Designing a minibinder against a plant RNA helicase

A site that mixes nonpolar side chains, strand backbone and charged groups poses several chemical problems at once. A binder has to cover the nonpolar surface with side chains of a suitable shape, while offering partners to the polar groups from which it displaces water. Here the site belongs to an ATP-dependent RNA helicase from a flowering plant (Mesangiospermae), possibly a single domain of the enzyme, and the binder is a 64-residue miniprotein. All structures and changes in binding described here are computed predictions, not laboratory measurements.

Target sequence: MRRSKFKNSFSSKQRRLSEAREIELLDSWIGAMKPDSGTNPLSIPPPPPAAPVGRIPGGGFSPYAGCKLFRQLPISQKTKDGLAPKYTEMSEIQRASLPHSLCGRDILGAAKTGSGKTLAFIIPVIEKLYRARWGPEDGVGGIIISPTKELAGQLFEELKFVGKHHGLSAGLLIGGRKDVDEEKQCVNSLNILVCTPGRLLQHMDETPNFECSQLQVNI

Starting binder: MMTFKEFLKKLIELQKKAKESKDIEEVKKAAKEIVKEFKESHPNIPLPYSYDDLIFFAILLKKR

Predicted complex (target, then binder):
Amino acid sequence: MRRSKFKNSFSSKQRRLSEAREIELLDSWIGAMKPDSGTNPLSIPPPPPAAPVGRIPGGGFSPYAGCKLFRQLPISQKTKDGLAPKYTEMSEIQRASLPHSLCGRDILGAAKTGSGKTLAFIIPVIEKLYRARWGPEDGVGGIIISPTKELAGQLFEELKFVGKHHGLSAGLLIGGRKDVDEEKQCVNSLNILVCTPGRLLQHMDETPNFECSQLQVNI
Amino acid sequence: MMTFKEFLKKLIELQKKAKESKDIEEVKKAAKEIVKEFKESHPNIPLPYSYDDLIFFAILLKKR
């Protein structure tokens, strides 16, 4: 009886230390993928639609070189495990977009809906919260804004699938729901919101202590 | 100086105009201008999005 209690305590402490080391390595790896310190990653133009993935002609280096599999990305093991049942190899558009979005750059894509571009929004949100050590009790940490209810629903389902091992909560905030008063009671306890703009604005106007109105962003 | 509420209101207006069968390039141009103004007001916010008709935004809040 006494040893099982201490065993559980040590196991939790060892897990936290292992995750802290993973986060340090991920932060270092993502930092190494960024341009030189004098370059704002948001100012780097997107790759051309036909840009080669990997080493460019003439022997130069591309920051996209060598990334063909999701497991090669600078992402947490929990996110790799969430992807693994369904996602092994990146599509061409995912290879072009995910390295940029993981570094916080704008995503440019002339890709059709359903091409996996949604992962380029979902994975960076999960990973940023993970690296920030965002826990269930920390409230809202990420907001994904979709132009339509249909796309918001798709993003929400993908978010749940990919993020299932992270132990974070997510909510789908779209117009036309009858239980807005119930939403107001729980929205501040959710970690990730997938929203349409109108419903998000409604919560900013009507939901007490809704923290989204004071935005701060990590670089 | 565009606030986040003003940004959302402009997105709502843009989405309404897009449903009215407007020129798709005009909608994309308007979306670019809205995002440009927001980024100028909040230069430290990374705002990944698609430049086509389907605009997704991810906003990350700081832990307190």

In the starting model, the binder's first helix lies against target P197, L200, L201 and M204. Its first strand sits by target I107 and K117, its second strand pairs with the target backbone at I143 and I145, and its tail reaches target W134 and D138. Each trial makes one or more swaps in the working design, the best binder found so far, and is compared with it.

Trial 1. P48L/R64K is predicted to bind more tightly. In the first strand, proline touches target I107, whereas leucine also reaches F121 and P124. At the tail, residue 64 trades a salt bridge with target E211 for one with D138, and binder L61 gains contact with target K128. Fuller coverage of a nonpolar patch is a plausible cause, although neither swap is tested alone. Both enter the working design.

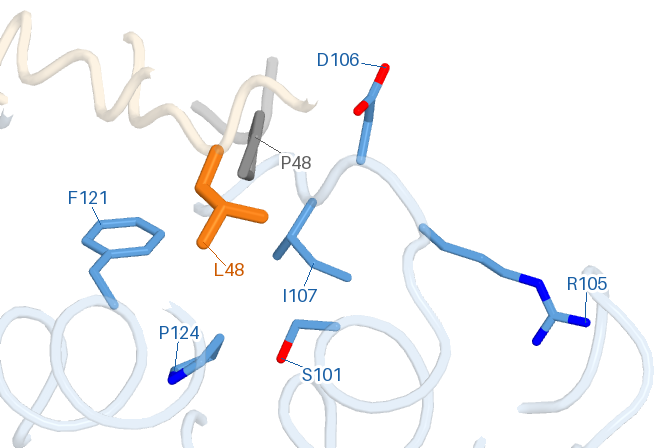
P48L beside target I107, F121 and P124, with the old side chain in gray, the new one in orange and target residues in blue. Here and below, any dashes link polar atoms that lie close in one sampled model; the text goes by what most predictions agree on, which may be fewer bonds.

Trial 2. With I59E, predicted affinity decreases. The isoleucine, in the second strand, rests against target V125 and K128. Glutamate finds no stable partner, despite the positive charge of that lysine. The binder also shifts, and its S50 and F57 lose contact with target F121. This position probably uses the hydrocarbon stem of the lysine more than its charged tip. I59 stays.

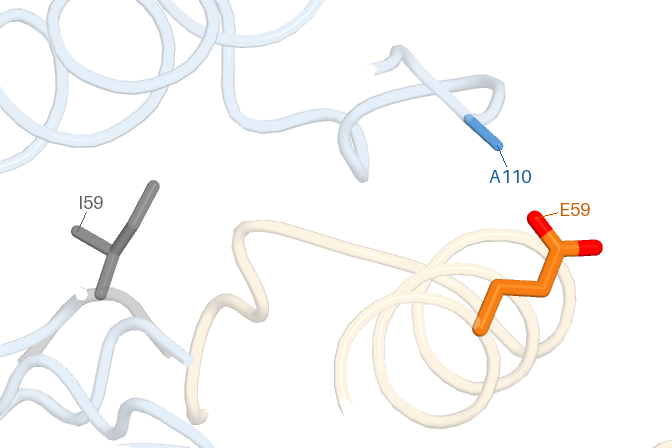
I59E with target A110, the earlier binder superimposed on the new pose.

Trial 3. P46D/L60Y/K62Y leaves predicted affinity about the same. Loop residue 46 only grazes the target as either proline or aspartate. Y60 keeps the backbone hydrogen bond to target G141 and adds one to the backbone of E211, but gives up I143. Y62 exchanges a salt bridge with target E211 for contact with L215. Gains and losses appear to cancel, and the swaps are set aside.

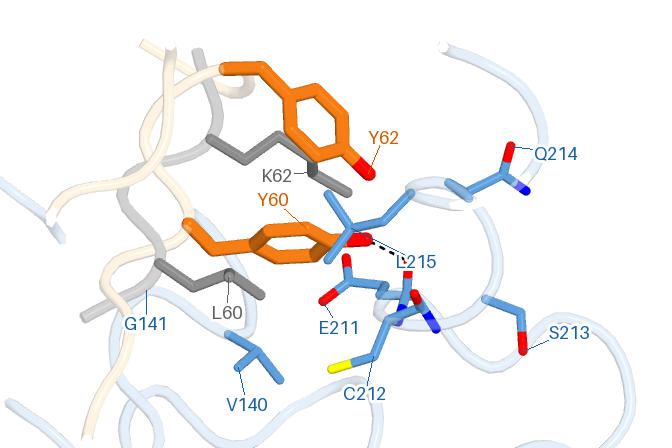
L60Y and K62Y among target V140, G141, E211, C212 and L215.

Trial 4. Q15N/I45L is predicted to bind about as tightly as the working design. In the first helix, the shorter amide of asparagine still makes a hydrogen bond to the backbone of target P147. Leucine at loop position 45 keeps contact with target L215 and adds I219. Both swaps preserve the chemistry of the original residues, which may explain the unchanged result. Neither is kept.

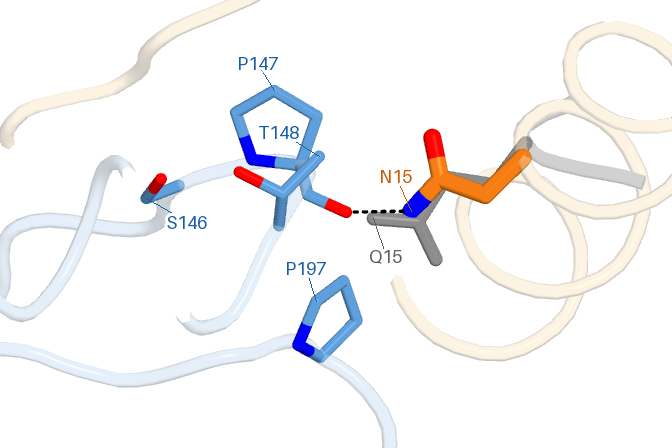
Q15N near target S146, P147, T148 and P197.

Trial 5. For L48E/I59R/K64N, the prediction is weaker binding. E48 leaves the nonpolar patch of target I107, F121 and P124. R59 loses target V125 and brings a positive charge close to K128, while N64 gives up the salt bridge to target D138. Any of these could contribute. Together with trial 2, the result suggests that a charge of either sign suits position 59 poorly. The working design stands.

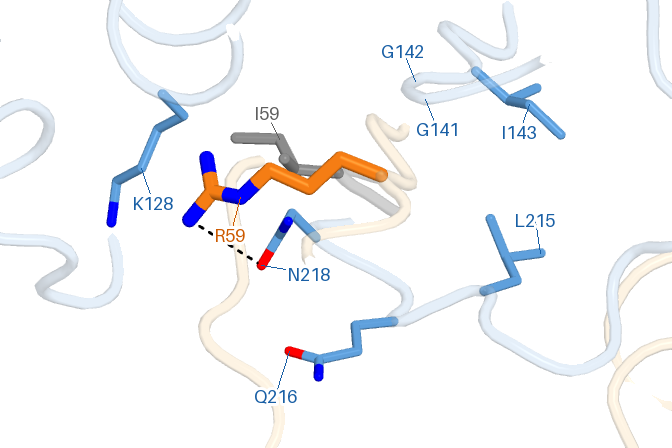
I59R with target K128, G141, I143 and L215.

Trial 6. Predicted affinity decreases with F56D/L61V. In the second strand, D56 forms a salt bridge with target K117 and touches F121, but the backbone hydrogen bond to target I145 disappears and the binder shifts. V61 bonds to the backbone of target G141 while losing the leucine's contacts with K128, L129, A132 and W134. The new polar contacts apparently do not repay the lost strand pairing and packing. Both swaps are dropped.

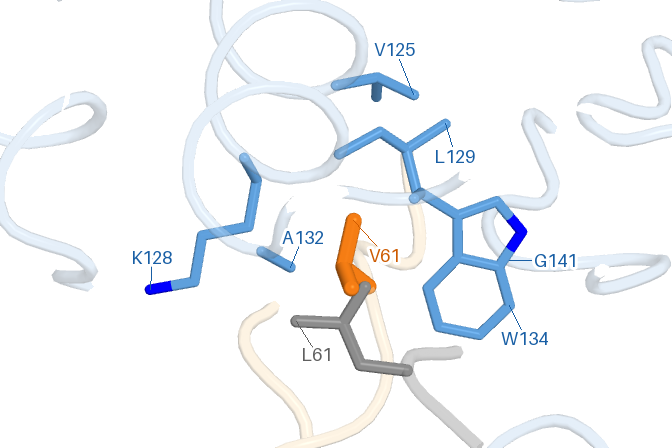
L61V beside target K128, L129, A132, W134 and G141.

Trial 7. With L8V/I12V/A58V, predicted affinity increases. In the first helix, V8 retains target L200 and L201 and adds P197 and M204, while V12 keeps target P197 and trades G198 for L201. Binder L11 also gains target I145. Smaller side chains may let the helix settle closer to this nonpolar surface. In the second strand, residue 58 loses its backbone hydrogen bond to target I143, so its part in the gain is unclear. All three swaps are carried forward.

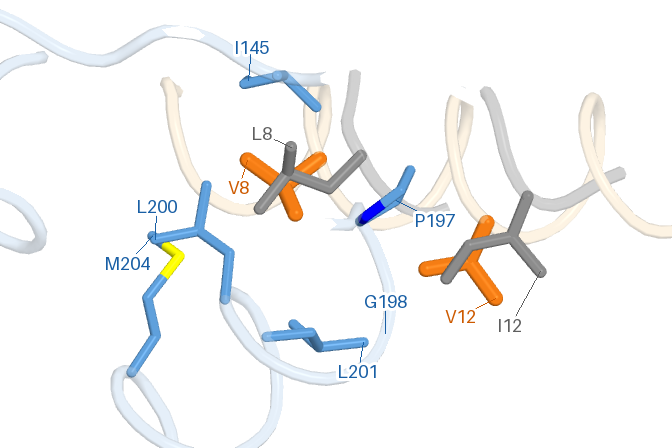
L8V and I12V facing target P197, G198, L200, L201 and M204.

Trial 8. V8L/V12I/L48P is predicted to bind far more weakly. All three swaps restore starting residues. L8 loses target M204, I12 moves from target L201 back to G198, and P48 loses target S101, I107, F121 and P124. Its neighbor, binder L47, also loses a backbone hydrogen bond to target D106. Proline restricts the backbone and lacks an amide hydrogen, so it may disturb this strand, but its effect cannot be separated from the helix changes. The working design is retained.

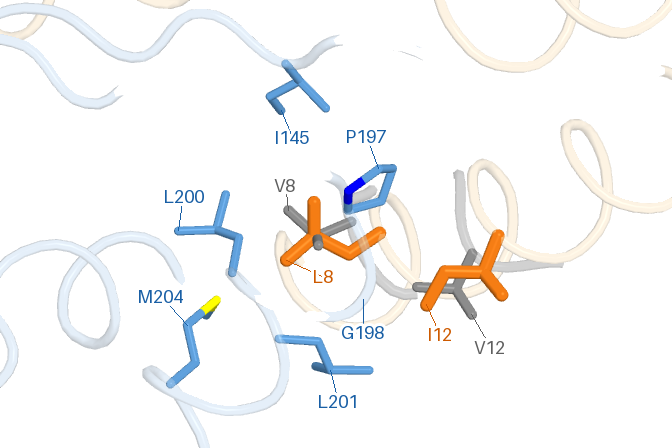
V8L and V12I facing target P197, G198, L200, L201 and M204.

Trial 9. F4V/K39N/I45A lowers predicted affinity. Near the start of the first helix, phenylalanine spans target I143, M204 and L215, whereas valine reaches only L215. In the second helix, N39 loses the salt bridge to target D106, and in the loop A45 no longer reaches target L215. Each swap removes an interaction, so the cost may be shared. None is adopted.

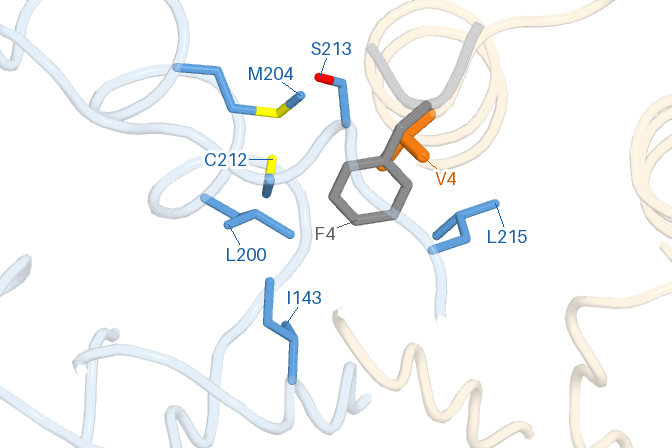
F4V among target I143, L200, M204, C212 and L215.

Trial 10. F56L/K63E makes no clear difference to predicted affinity. The phenylalanine at 56 only brushes target I145 in the current model, and leucine gains nonpolar contact with F121 and L155. In the tail, E63 loses the lysine's salt bridge to target D138, its contact with W134 and its hydrogen bond to the R133 backbone. A gain may offset a loss, or both may matter little. The swaps are not kept.

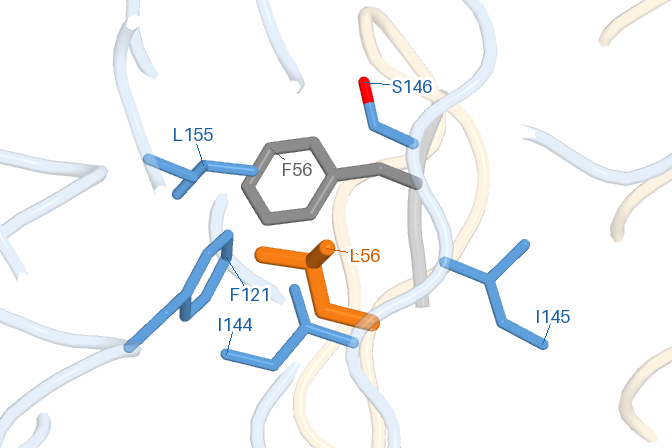
F56L near target F121, I145 and L155, the earlier binder superimposed on the new pose.

Trial 11. Predicted affinity holds steady with S50T/K62E. In the first strand, threonine preserves the serine's hydrogen bond to the backbone of target G109 and its contact with F121, and it also rests against G109. Tail residue 62 only skims target W134 with either charge. Little changes at the interface, and the working design stays as it is.

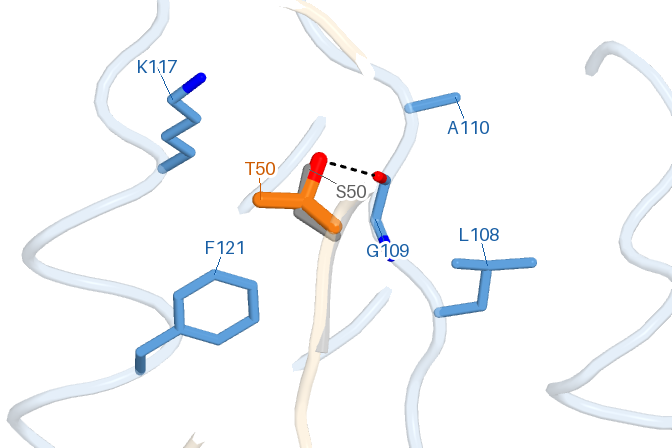
S50T beside target L108, G109, K117 and F121.

Trial 12. D53G is predicted to bind about as well as the working design. In the loop between the strands, aspartate has only faint contact with target T113 and K117, and glycine has similarly faint contact with P147 and L151. Binder D52 gains a hydrogen bond to the backbone of target A111. The side chain at 53 seems to contribute little in this setting, and D53 remains.

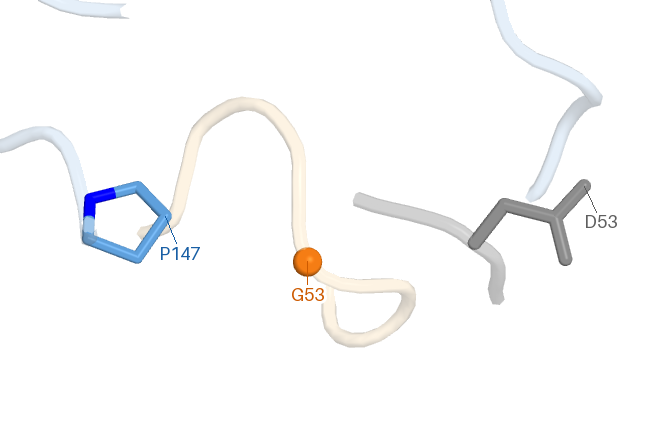
D53G near target P147, the earlier binder superimposed on the new pose.

Trial 13. With S50F/V58M, predicted affinity is essentially unchanged. F50 gives up the hydrogen bond to target G109 but spreads across I93, G109, A111, K117 and F121, and binder Y51 now pairs with the target backbone at G109. M58 restores backbone pairing with target I143. The contacts do not explain why this richer interface brings no predicted benefit. Neither swap is carried forward.

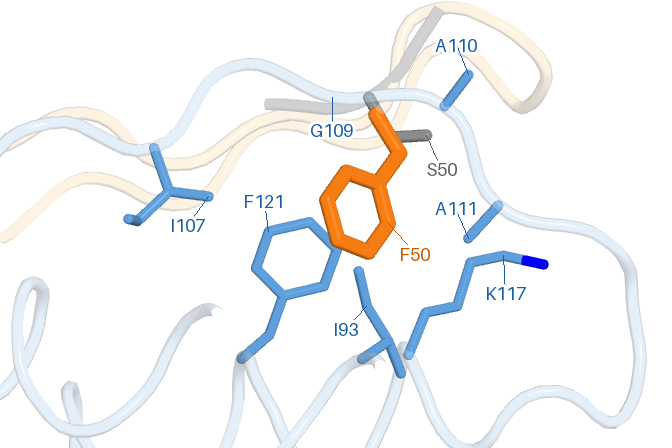
S50F among target I93, G109, A111, K117 and F121.

Trial 14. K5I has little effect on predicted affinity. In the first helix, isoleucine touches target L201 and M204, as the lysine does, but it cannot form the salt bridge to D205. That bridge therefore seems dispensable, perhaps because water competes well for charges at the rim of an interface. The working design keeps K5.

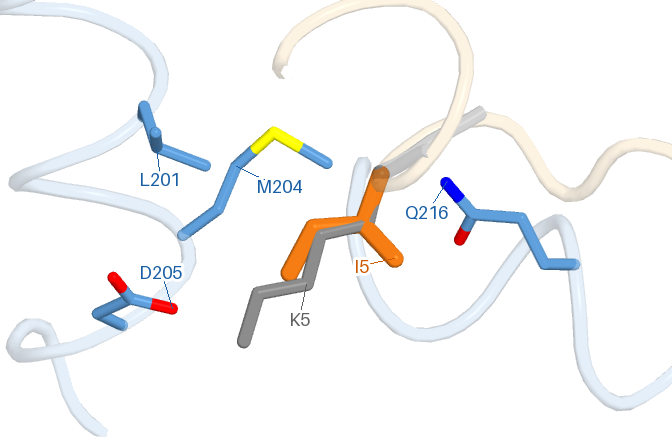
K5I beside target L201, M204 and D205.

Trial 15. F4L/F57K/V58I is predicted to bind more weakly. L4 keeps target M204 but loses I143 and L215. In the second strand, K57 places a charged side chain against the nonpolar target V125, while I58 regains backbone pairing with target I143. The result agrees with trial 9 in suggesting a need for bulk at position 4, although the new lysine could also be responsible. The swaps are discarded.

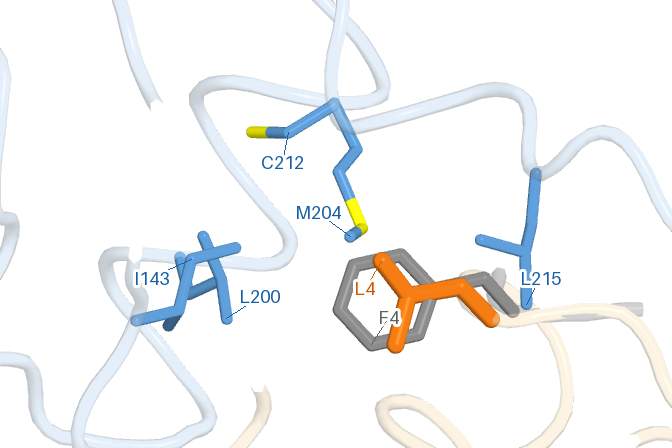
F4L among target I143, L200, M204, C212 and L215.

Trial 16. K9V leaves predicted affinity much as it was. Both side chains lie against target L201 from the first helix, although binder V12 loses its own contact with that leucine. Position 9 appears to supply a little hydrocarbon surface, which either valine or the stem of lysine can provide. K9 stays.

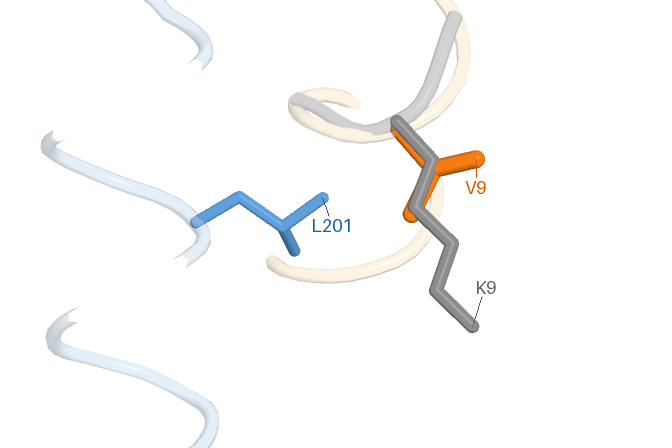
K9V next to target L201.

Trial 17. For K9E/Q15E/K62F, predicted binding is about equal to that of the working design. E9 still touches target L201 despite the reversed charge. E15 loses the hydrogen bond to the backbone of target P147, as expected when an amide donor becomes a carboxylate. F62, like the lysine, makes only glancing contact with target W134. These positions seem tolerant, at least in combination, and the swaps are not adopted.

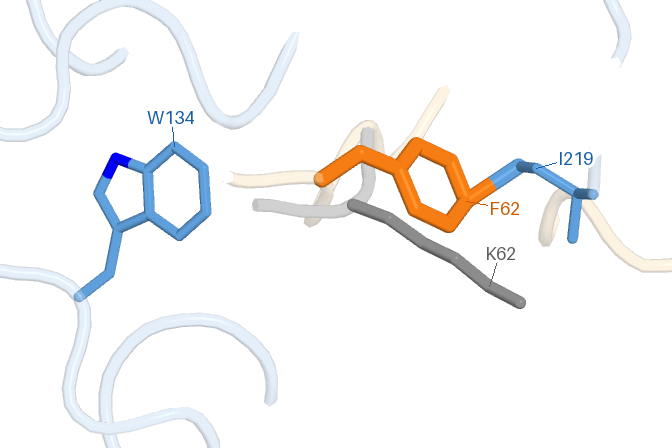
K62F with target W134 and I219.

Trial 18. P46Q is predicted to bind far more tightly. In the loop before the first strand, proline merely grazes target D106. Glutamine makes hydrogen bonds to the backbone of target S101 and R105 and to K128, and lies against G104 and R105. Farther away, binder F57 gains target I122 and L155, and binder L61 gains target L129. An amide that both donates and accepts hydrogen bonds probably suits this polar pocket. The aspartate in trial 3, which is shorter and has no side-chain donor, made no such network. Q46 enters the working design.

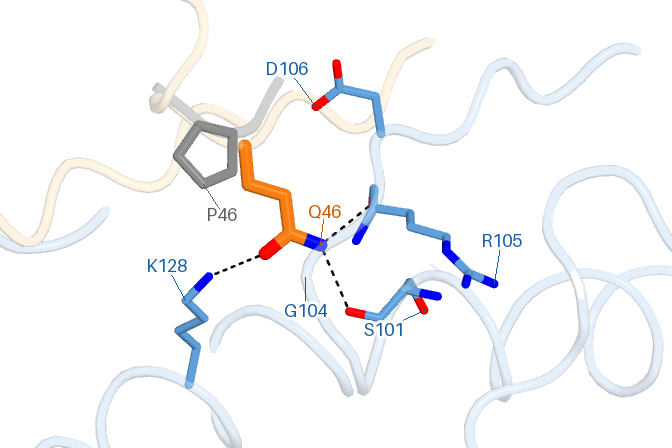
P46Q among target S101, G104, R105, D106 and K128.

The best design overall is the one from trial 18. It carries L8V/I12V/P46Q/P48L/A58V/R64K and is predicted to bind far more tightly than the starting binder, with a confidently modelled interface.

Final binder: MMTFKEFVKKLVELQKKAKESKDIEEVKKAAKEIVKEFKESHPNIQLLYSYDDLIFFVILLKKK

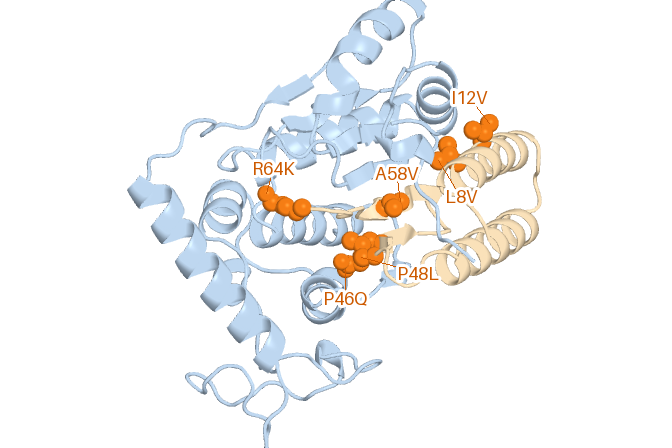
The final complex, with the target in pale blue, the binder in pale orange and the side chains that differ from the start as orange spheres.

The predictions favor a binder that pairs its strands with the target backbone, at I107 and G109 and from G141 to I145, and covers the neighboring nonpolar surfaces. The clearest side-chain preferences come from single swaps: glutamine at binder position 46, facing target S101, R105 and K128, and nonpolar isoleucine at 59, against target V125 and K128. Grouped swaps give less certain support to leucine at 48, a large aromatic ring at 4, compact valines at 8 and 12, and leucine at 61. Lysines at 39 and 64 complement target D106 and D138, although their separate value is untested.

Binder positions 5, 9, 15, 50, 53 and 62 tolerate the alternatives tried, and added contacts or salt bridges do not by themselves raise predicted affinity. The predictions argue against proline at 46 and a charge at 59. More tentatively, they argue against proline or glutamate at 48, charges at 56 and 57, and smaller side chains at 4 and 61.